# Reading a minibinder's interface with a Nisaea antitoxin domain

The target is an antitoxin Xre/MbcA/ParS-like toxin-binding domain-containing protein from Nisaea: MSGGDSQSAGRFQRVKERKELTPVAVRTIAGLFDLWQVPAKTAAKLMNVDEGTWAAMSDGSWQGVLSVDQLERTSSLVALYRDMKEALDEDEADCWVTTGNANGPFRGKAPVDVMALGGLPVIQAVRRHVKTLQPELVS

The starting design is a 92-residue minibinder: MTKRKLFKKLIRILKKPKFSKKDIEFYIKAYKFLKSNFKDDDDDDDEFYKDLIDAFIIDIKYQKKHDPEFREFLKNNFDDDDDDDIIDILDK

Structure prediction before any mutation:
């Protein structure tokens, strides 16, 4: 709808583009959730699909087309992966999203659960948080 | 090469069930090109290329985790090269 200056918010508007990108995005996010050990129920919530659809996506049999929001979620989660590798030690980064986190924004919940409930805006907020992390103070 | 050509080829490679040595070498060249010519957020295509590079890294790490044949493929095809940057990029 909008052609404004929020360039990243205007991505993926064309259906032809989304059809082309969907197989890549689905494969990528399924791989990422495997590396992060995200439970299937949480993965479905992160992608805003029911668990049956997520199962089809993760085994390669899904024939649908991702929405703009779902592609933006994928891009933001991929970027979070990169941000974590820059901010944290490798072993720490692999388990960080699924580990209960006492820091203020997470209040003891795992970051992946907070993102699953909050969707794209919370995913972006978690990215900003990760960029501020001090590795020695992880609790 | 133009960004449109690069984008199209990167997407095509990511759809393949198995990556060849040439596919991986192409991605490494794309990564180096983007890193050397990166522009800030005034070009949506630069952000999209970054997403594609990250998607490739994730897929490689997934395959390394789950596929011993892929681990041997990487060792046999990149161990003898002067291109140790491949391993550093993929393991970072």
């Amino acid at each position: 709808m909008s052609g404004g200056d929020s360039q990243s918010a205007g991505r993926f508007q064309r259906v032809k583009e989304r059809k082309e990108l969907t197989p890549v995005a689905v494969r990528t996010i399924a791989g990422l959730f495997d590396l992060w050990q995200v439970p299937a129920k949480t993965a479905a919530k992160l992608m805003n699909v029911d668990e049956g659809t997520w199962a089809a996506m993760s085994d390669g049999s899904w024939q649908g087309v991702l929405s703009v929001d779902q592609l933006e979620r994928t891009s933001s989660l991929v970027a979070l992966y990169r941000d974590m590798k820059e901010a944290l030690d490798e072993d720490e980064a692999d388990c960080w999203v699924t580990t209960g986190n006492a820091n203020g924004p997470f209040r003891g919940k795992a970051p992946v659960d907070v993102m699953a409930l909050g969707g794209l805006p919370v995913i972006q907020a978690v990215r900003r948080h990760v960029k501020t992390l001090q590795p020695e103070l992880v609790s | 090469m133009t960004k449109r050509k690069l984008f199209k080829k990167l997407i095509r490679i990511l759809k393949k069930p198995k990556f060849s040595k040439k596919d991986i070498e192409f991605y490494i060249k794309a990564y180096k090109f983007l890193k050397s010519n990166f522009k800030d957020d005034d070009d949506d295509d630069d952000e999209f290329y970054k997403d594609l590079i990250d998607a490739f890294i994730i897929d490689i790490k997934y395959q390394k985790k789950h596929d011993p044949e892929f681990r041997e493929f990487l060792k046999n095809n990149f161990d003898d090269d002067d291109d140790d940057d491949i391993i550093d990029i993929l393991d970072k």

The site is helical. The binder's helix 1 lies against target Glu20, Leu21 and Val24. Its helix 3 runs from target Arg11, Ser75 and Arg82 across a largely nonpolar patch (Thr28, Gly31, Leu32, Leu35, Val78 and Tyr81) to target Asp34. Target Arg27 meets both the binder's backbone and an acidic side chain on helix 3.

All structures and binding effects here are computed, not measured. Replacements are always in the binder, and each variant is compared with the parent, the best design up to that point.

## The binder's loops

What does D41E+K92F do to binding?

Prediction: it strengthens binding. Binder position 41 has no steady target contact before or after. Binder Lys92 grazes target Lys85, whereas Phe92 makes no lasting contact. Removing a positive charge near another might help, but the contacts offer no clear explanation. This variant becomes the parent.

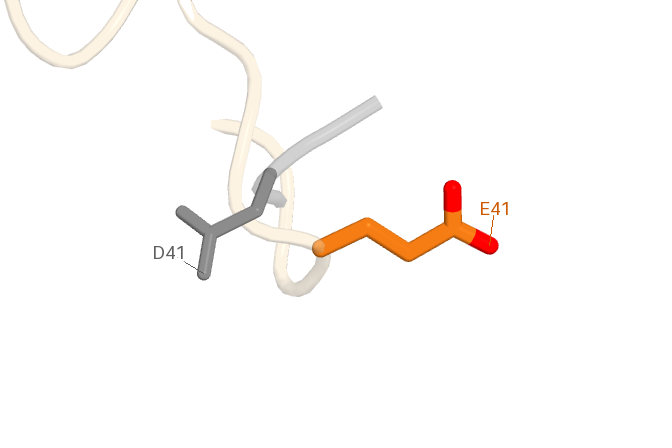
D41E, with the old binder laid onto the new pose, the old side chain gray and the new one orange; target residues, blue in the close-ups, are too distant to appear here. These views use one predicted model apiece and draw its polar contacts as dashes; only those that persist from model to model count as bonds in the text.

## Along helices 1 and 3

Would dropping I11Y+A55E+Y62F from the panel mean missing a better binder?

Prediction: no, binding declines sharply. Binder Tyr11 keeps isoleucine's contacts with target Glu20 and Leu21, adding Val24 and a hydrogen bond to the Glu20 backbone. Binder Phe62 packs much as tyrosine does. Glu55 reaches target Val78 as well as Thr28, bringing a charge to a largely nonpolar spot. That may be costly, as may the lost contact between binder Phe48 and target Leu21.

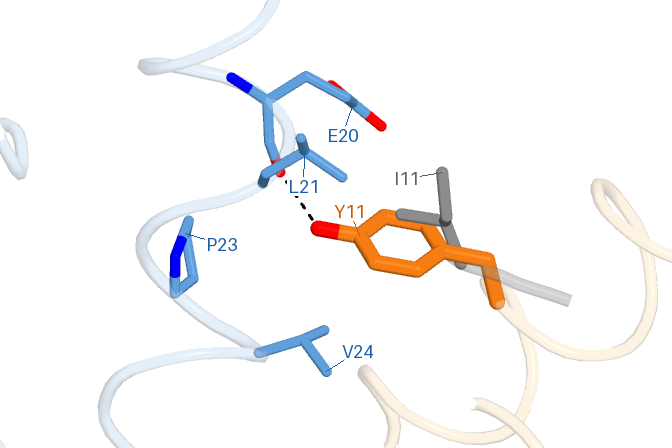
I11Y beside target Glu20, Leu21, Pro23 and Val24.

Does K15R+F48Y+H66E make this a weaker binder?

Prediction: yes, a weaker binder. Binder Arg15 keeps the hydrogen bond to the backbone of target Glu20 but loses lysine's packing against Glu20 and Val24. Binder Tyr48 leaves target Leu21 for Arg11, Phe12 and Glu17. At binder position 66, a histidine that hydrogen-bonds to target Asp34 gives way to a carboxylate that should repel it. Any of these could contribute.

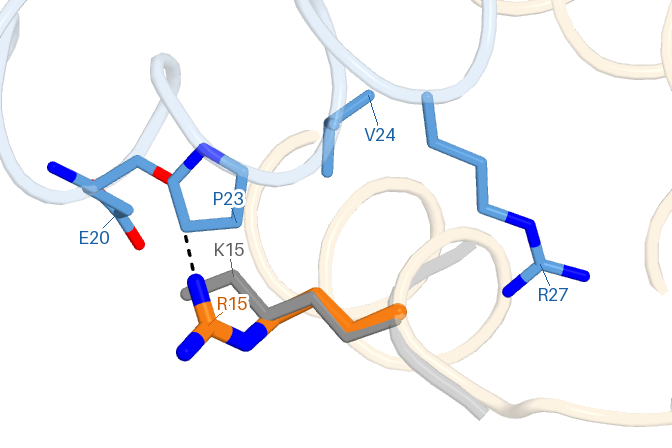
K15R beside target Glu20, Pro23, Val24 and Arg27.

What does P17A+D51N+D91N do to binding?

Prediction: it weakens binding greatly, and the complex cannot be placed reliably. In the parent, binder Pro17 brushes target Arg27, binder Asp51 bonds to target Arg11, Ser75 and Arg82, and binder Asp91 sits near the like charge of target Glu90. Proline may brace the loop whose backbone binds Arg27, but this variant cannot separate that idea from the effects of the two lost charges.

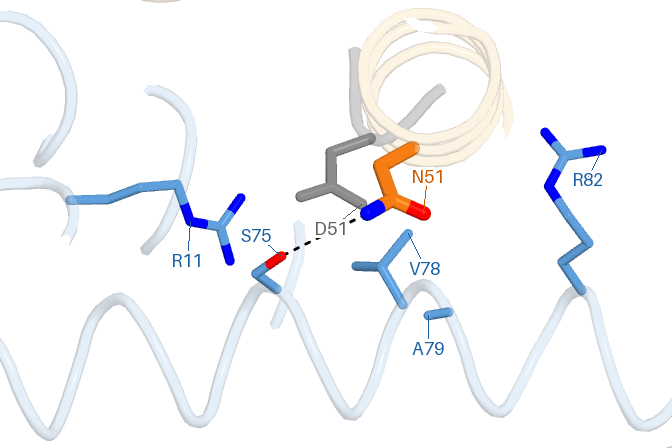
D51N among target Arg11, Ser75, Val78, Ala79 and Arg82.

If K15Q+I57E+I58Q leaves the panel, does a better binder go with it?

Prediction: no, binding falls steeply, with no trustworthy arrangement of the two chains. The parent's Ile58 rests against target Gly31, Leu32, Val78 and Tyr81, and its Ile57 skims target Tyr81 and Lys85. Polar side chains here would probably give up water with little in return. Replacing binder Lys15 may also disturb the contacts at target Glu20 and Val24.

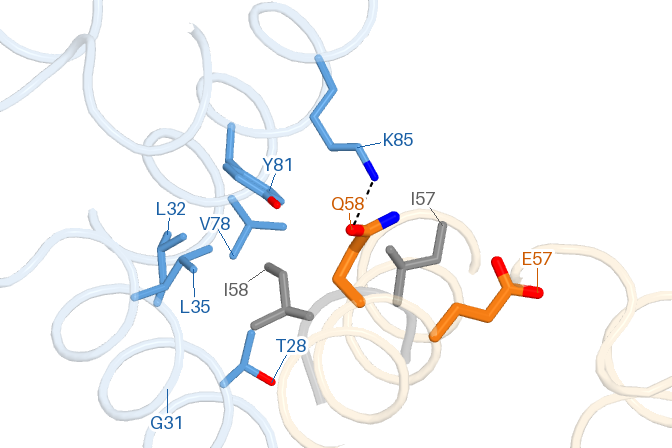
I58Q and I57E, with target Thr28, Gly31, Leu32, Leu35, Val78, Tyr81 and Lys85.

Might L14Y+I58V+Y62K loosen the binder's hold?

Prediction: yes, considerably. Binder Tyr14 retains leucine's contacts with target Val24 and Arg27 and adds a hydrogen bond to Thr28. The shorter binder Val58 loses target Val78 while gaining Leu35. Binder Lys62 exchanges tyrosine's contact with target Asp34 for Leu35, forming no salt bridge. A poorer fit to the nonpolar patch could outweigh the new contacts.

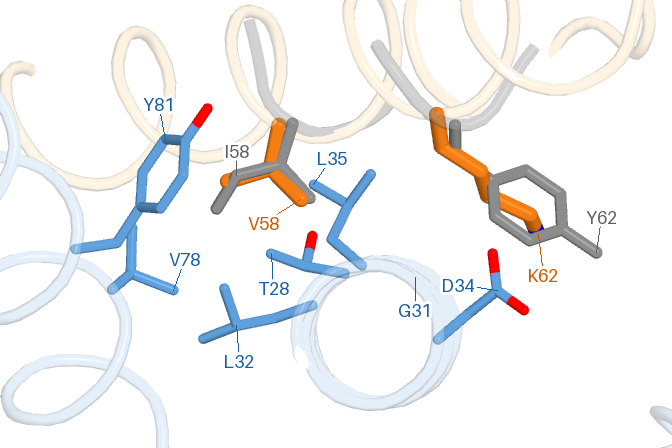
I58V and Y62K, with target Thr28, Gly31, Leu32, Asp34, Leu35, Val78 and Tyr81.

## The target's arginines and the patch between them

What does D45E+D51N do to binding?

Prediction: nothing notable; binding holds steady. Binder position 45 makes no steady contact in either form. Binder Asn51 gives up aspartate's salt bridges to target Arg11 and Arg82, but hydrogen-bonds to Ser75 and Arg82 and packs against Val78. Binder Glu47 switches from target Arg82 to Arg127. The charge at 51 seems dispensable, so D51N alone is unlikely to explain the result for P17A+D51N+D91N.

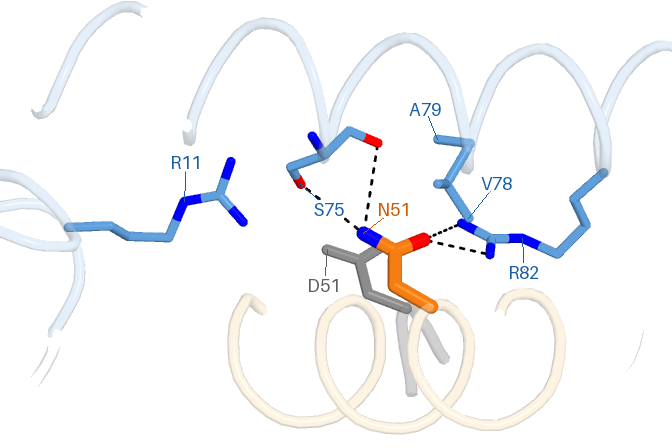
D51N with target Arg11, Ser75, Val78, Ala79 and Arg82.

Would setting aside I58L+D59Y mean overlooking a better binder?

Prediction: no, binding declines. Binder Leu58 keeps target Leu32 and Tyr81 but loses Gly31 and Val78. Leucine is the same size as isoleucine and branches differently, so shape may matter here. Binder Tyr59 merely lies against target Arg27, where aspartate forms a salt bridge. The two losses cannot be told apart.

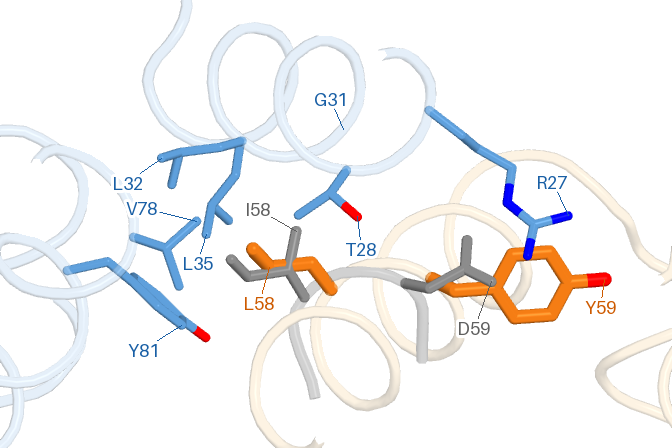
I58L and D59Y, with target Arg27, Thr28, Gly31, Leu32, Leu35, Val78 and Tyr81.

Is the binder any weaker with E47Q+D51G?

Prediction: not weaker, just about equivalent. Binder Gln47 only grazes target Arg82, its former salt-bridge partner. Binder Gly51 loses all of aspartate's polar bonds and just brushes target Val78. These bonds may be worth little because water competes for charged groups, or new packing between binder Asp54 and target Val78 may compensate.

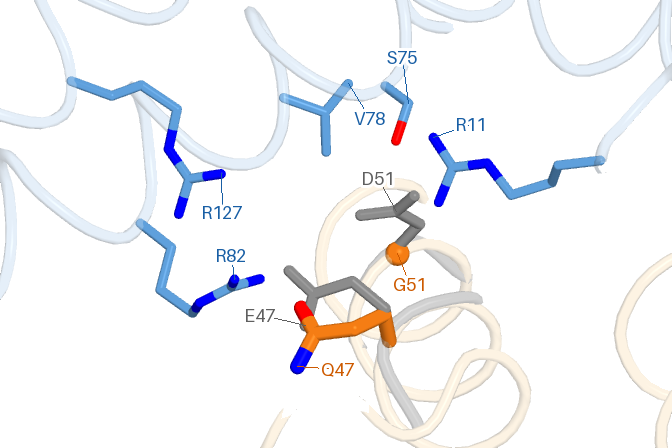
D51G and E47Q, with target Arg11, Ser75, Val78, Arg82 and Arg127.

What does K50D+A55I+I58A do to binding?

Prediction: it weakens binding severely, leaving the binder's placement uncertain. In the parent, binder Lys50 lies along target Arg82 and binder Ala55 against target Thr28. Both change in size, and position 50 reverses its charge. Alanine at 58 also removes most of the side chain covering target Leu32 and Tyr81. That is a plausible cause, though not an isolated one.

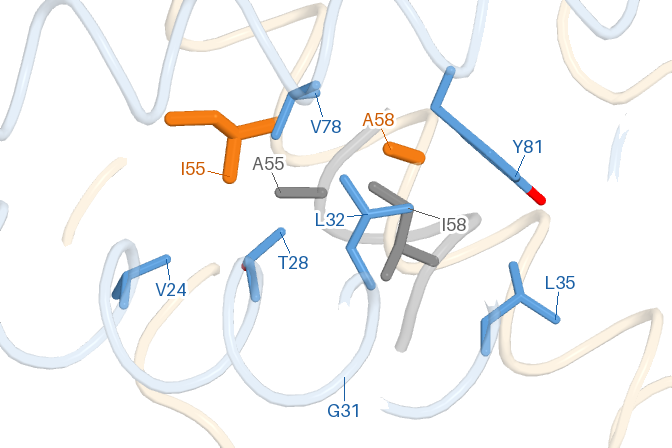
I58A and A55I, with target Val24, Thr28, Gly31, Leu32, Leu35, Val78 and Tyr81.

Would a panel without E47D+D59Y+D91N be missing a better binder?

Prediction: no, this one binds less well. The shorter binder Asp47 scarcely reaches target Arg82, and binder Asn91 removes a like charge near target Glu90. Binder Tyr59 again trades the salt bridge with target Arg27 for packing. Since losing the bridge at 47 is tolerated in E47Q+D51G, suspicion falls more on Tyr59, although D91N is not cleared.

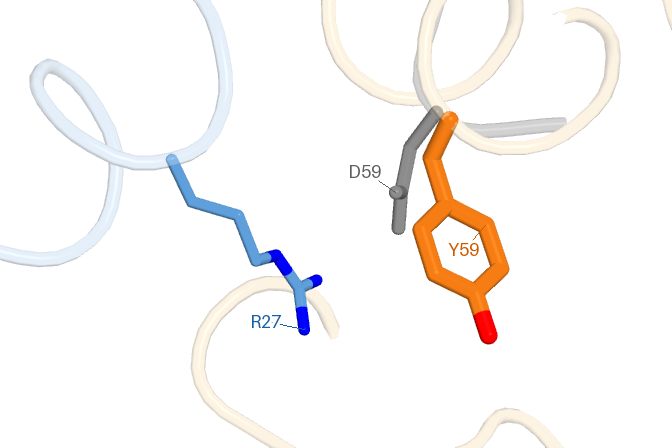
D59Y beside target Arg27.

Does I11K+D51E+I57V cost the binder any strength?

Prediction: yes, a great deal. Binder Lys11 forms a salt bridge with target Glu20 but gives up isoleucine's packing against Glu20 and Leu21, and binder Lys15 loses its hold on Glu20. Binder Glu51 keeps target Arg11 and Ser75 but not Arg82, while binder Val57 settles against target Tyr81. The disturbance along helix 1 may be the problem, though a longer side chain at 51 could also fit poorly.

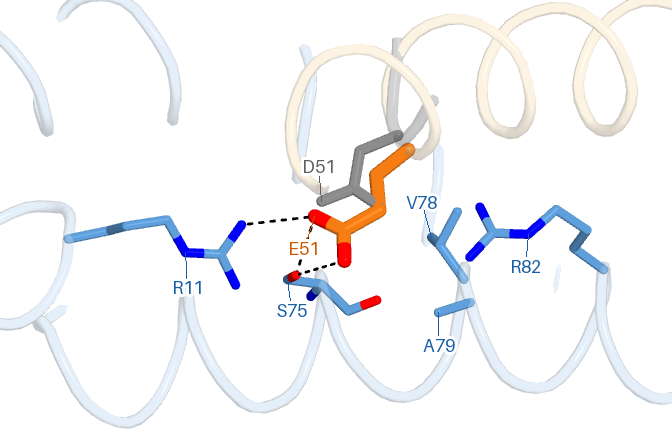
D51E among target Arg11, Ser75, Val78, Ala79 and Arg82.

What does E47Q+A55V do to binding?

Prediction: little; binding stays about level. Binder Gln47 again gives up the bridge to target Arg82. Binder Val55 keeps alanine's contact with target Thr28 and adds Val78, while binder Lys15 loses its hydrogen bond to the backbone of target Glu20. There appears to be room at 55 for a modest nonpolar side chain, without an evident net gain.

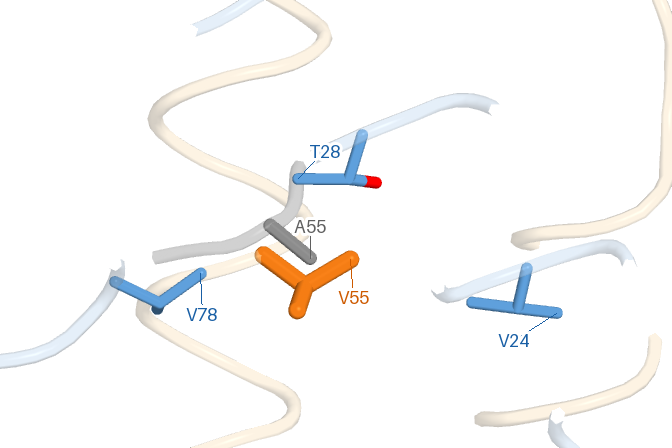
A55V beside target Val24, Thr28 and Val78.

Would dropping D46V+D51N+Y62I mean missing a better binder?

Prediction: yes, keep it; it binds better. Binder Ile62 retains tyrosine's contacts with target Gly31 and Asp34 and adds Leu35, a natural partner for an aliphatic side chain. Binder Asn51 again swaps salt bridges for hydrogen bonds to target Ser75 and Arg82 and packing against Val78. Binder position 46 has no steady contact before or after.

Elsewhere, binder Lys8, Asp45 and Glu47 gain salt bridges to target Glu20, Arg11 and Arg127, respectively, while binder Lys61 loses its bridges to target Glu90 and Asp94. Ile62 is an appealing explanation, but no variant tests it alone. This variant becomes the parent, carrying D41E+K92F with it.

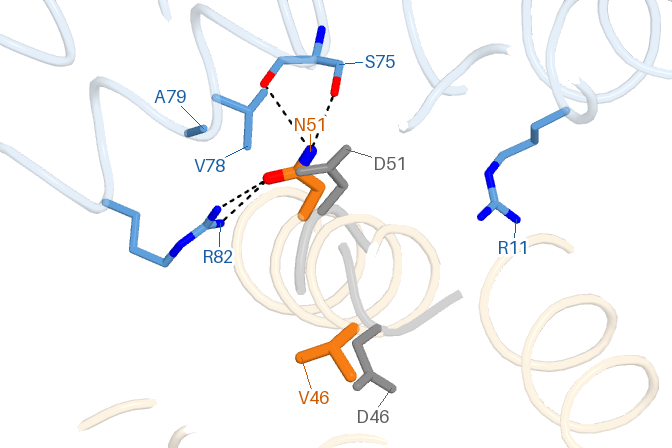
D51N and D46V, with target Arg11, Ser75, Val78, Ala79 and Arg82.

## The binder's acidic side chains

Does D23E+D44E make this a weaker binder?

Prediction: no, the two are comparable. Binder position 23, on helix 2, makes no steady target contact. Binder Glu44 gives up aspartate's packing against target Gln7 and only skims Ser8 and Arg11. The bridge from binder Lys8 to target Glu20 also disappears, suggesting that these outlying contacts contribute little.

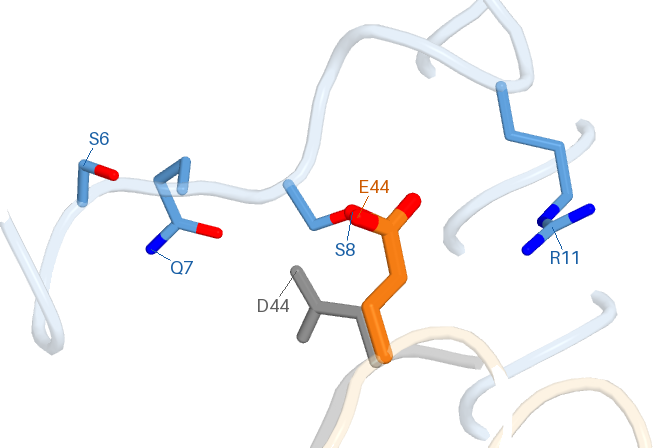
D44E near target Ser6, Gln7, Ser8 and Arg11.

What does D23E+D59E do to binding?

Prediction: nothing notable. Binder Glu23 again stays clear of the target, and the Lys8 bridge is again lost. Binder Glu59 preserves the salt bridge with target Arg27 and adds packing against it. Set beside the tyrosine variants, this suggests that negative charge matters more at 59 than exact length.

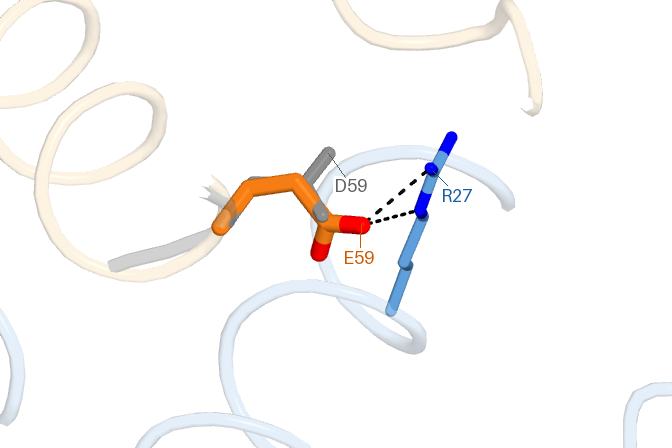
D59E beside target Arg27.

## The interface as a whole

The best design overall is D41E+D46V+D51N+Y62I+K92F, which has a confidently modelled interface and is predicted to bind better than the start: MTKRKLFKKLIRILKKPKFSKKDIEFYIKAYKFLKSNFKDEDDDDVEFYKNLIDAFIIDIKIQKKHDPEFREFLKNNFDDDDDDDIIDILDF

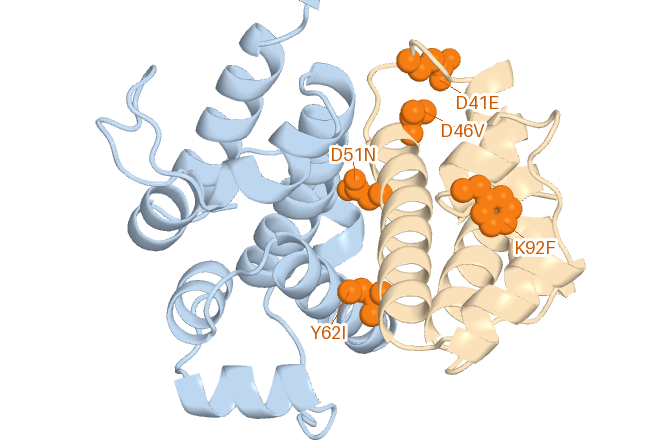
The final complex, with the target pale blue, the binder pale orange and the side chains that differ from the start as orange spheres.

Every variant combines replacements, so preferences at single positions remain inferences. The predictions favor nonpolar binder side chains over target Gly31, Leu32, Leu35 and Tyr81. They most consistently favor isoleucine at binder position 58, since every variant replacing it fares worse. Isoleucine at 62 and alanine or valine at 55 also suit this surface. On helix 1, they favor keeping binder Ile11, Leu14 and Lys15 against target Glu20, Leu21 and Val24.

Among polar contacts, the predictions favor aspartate or glutamate at binder position 59 for target Arg27, and His66 for target Asp34. They are more permissive near target Arg82, where binder position 47 accepts glutamine and position 51 accepts asparagine or glycine.

The predictions argue against shrinking binder position 58 or making it polar, putting charge at 11, 55 or 62, putting tyrosine at 59, and facing target Asp34 with another acid. More tentatively, they favor leaving the binder's Pro17 in place.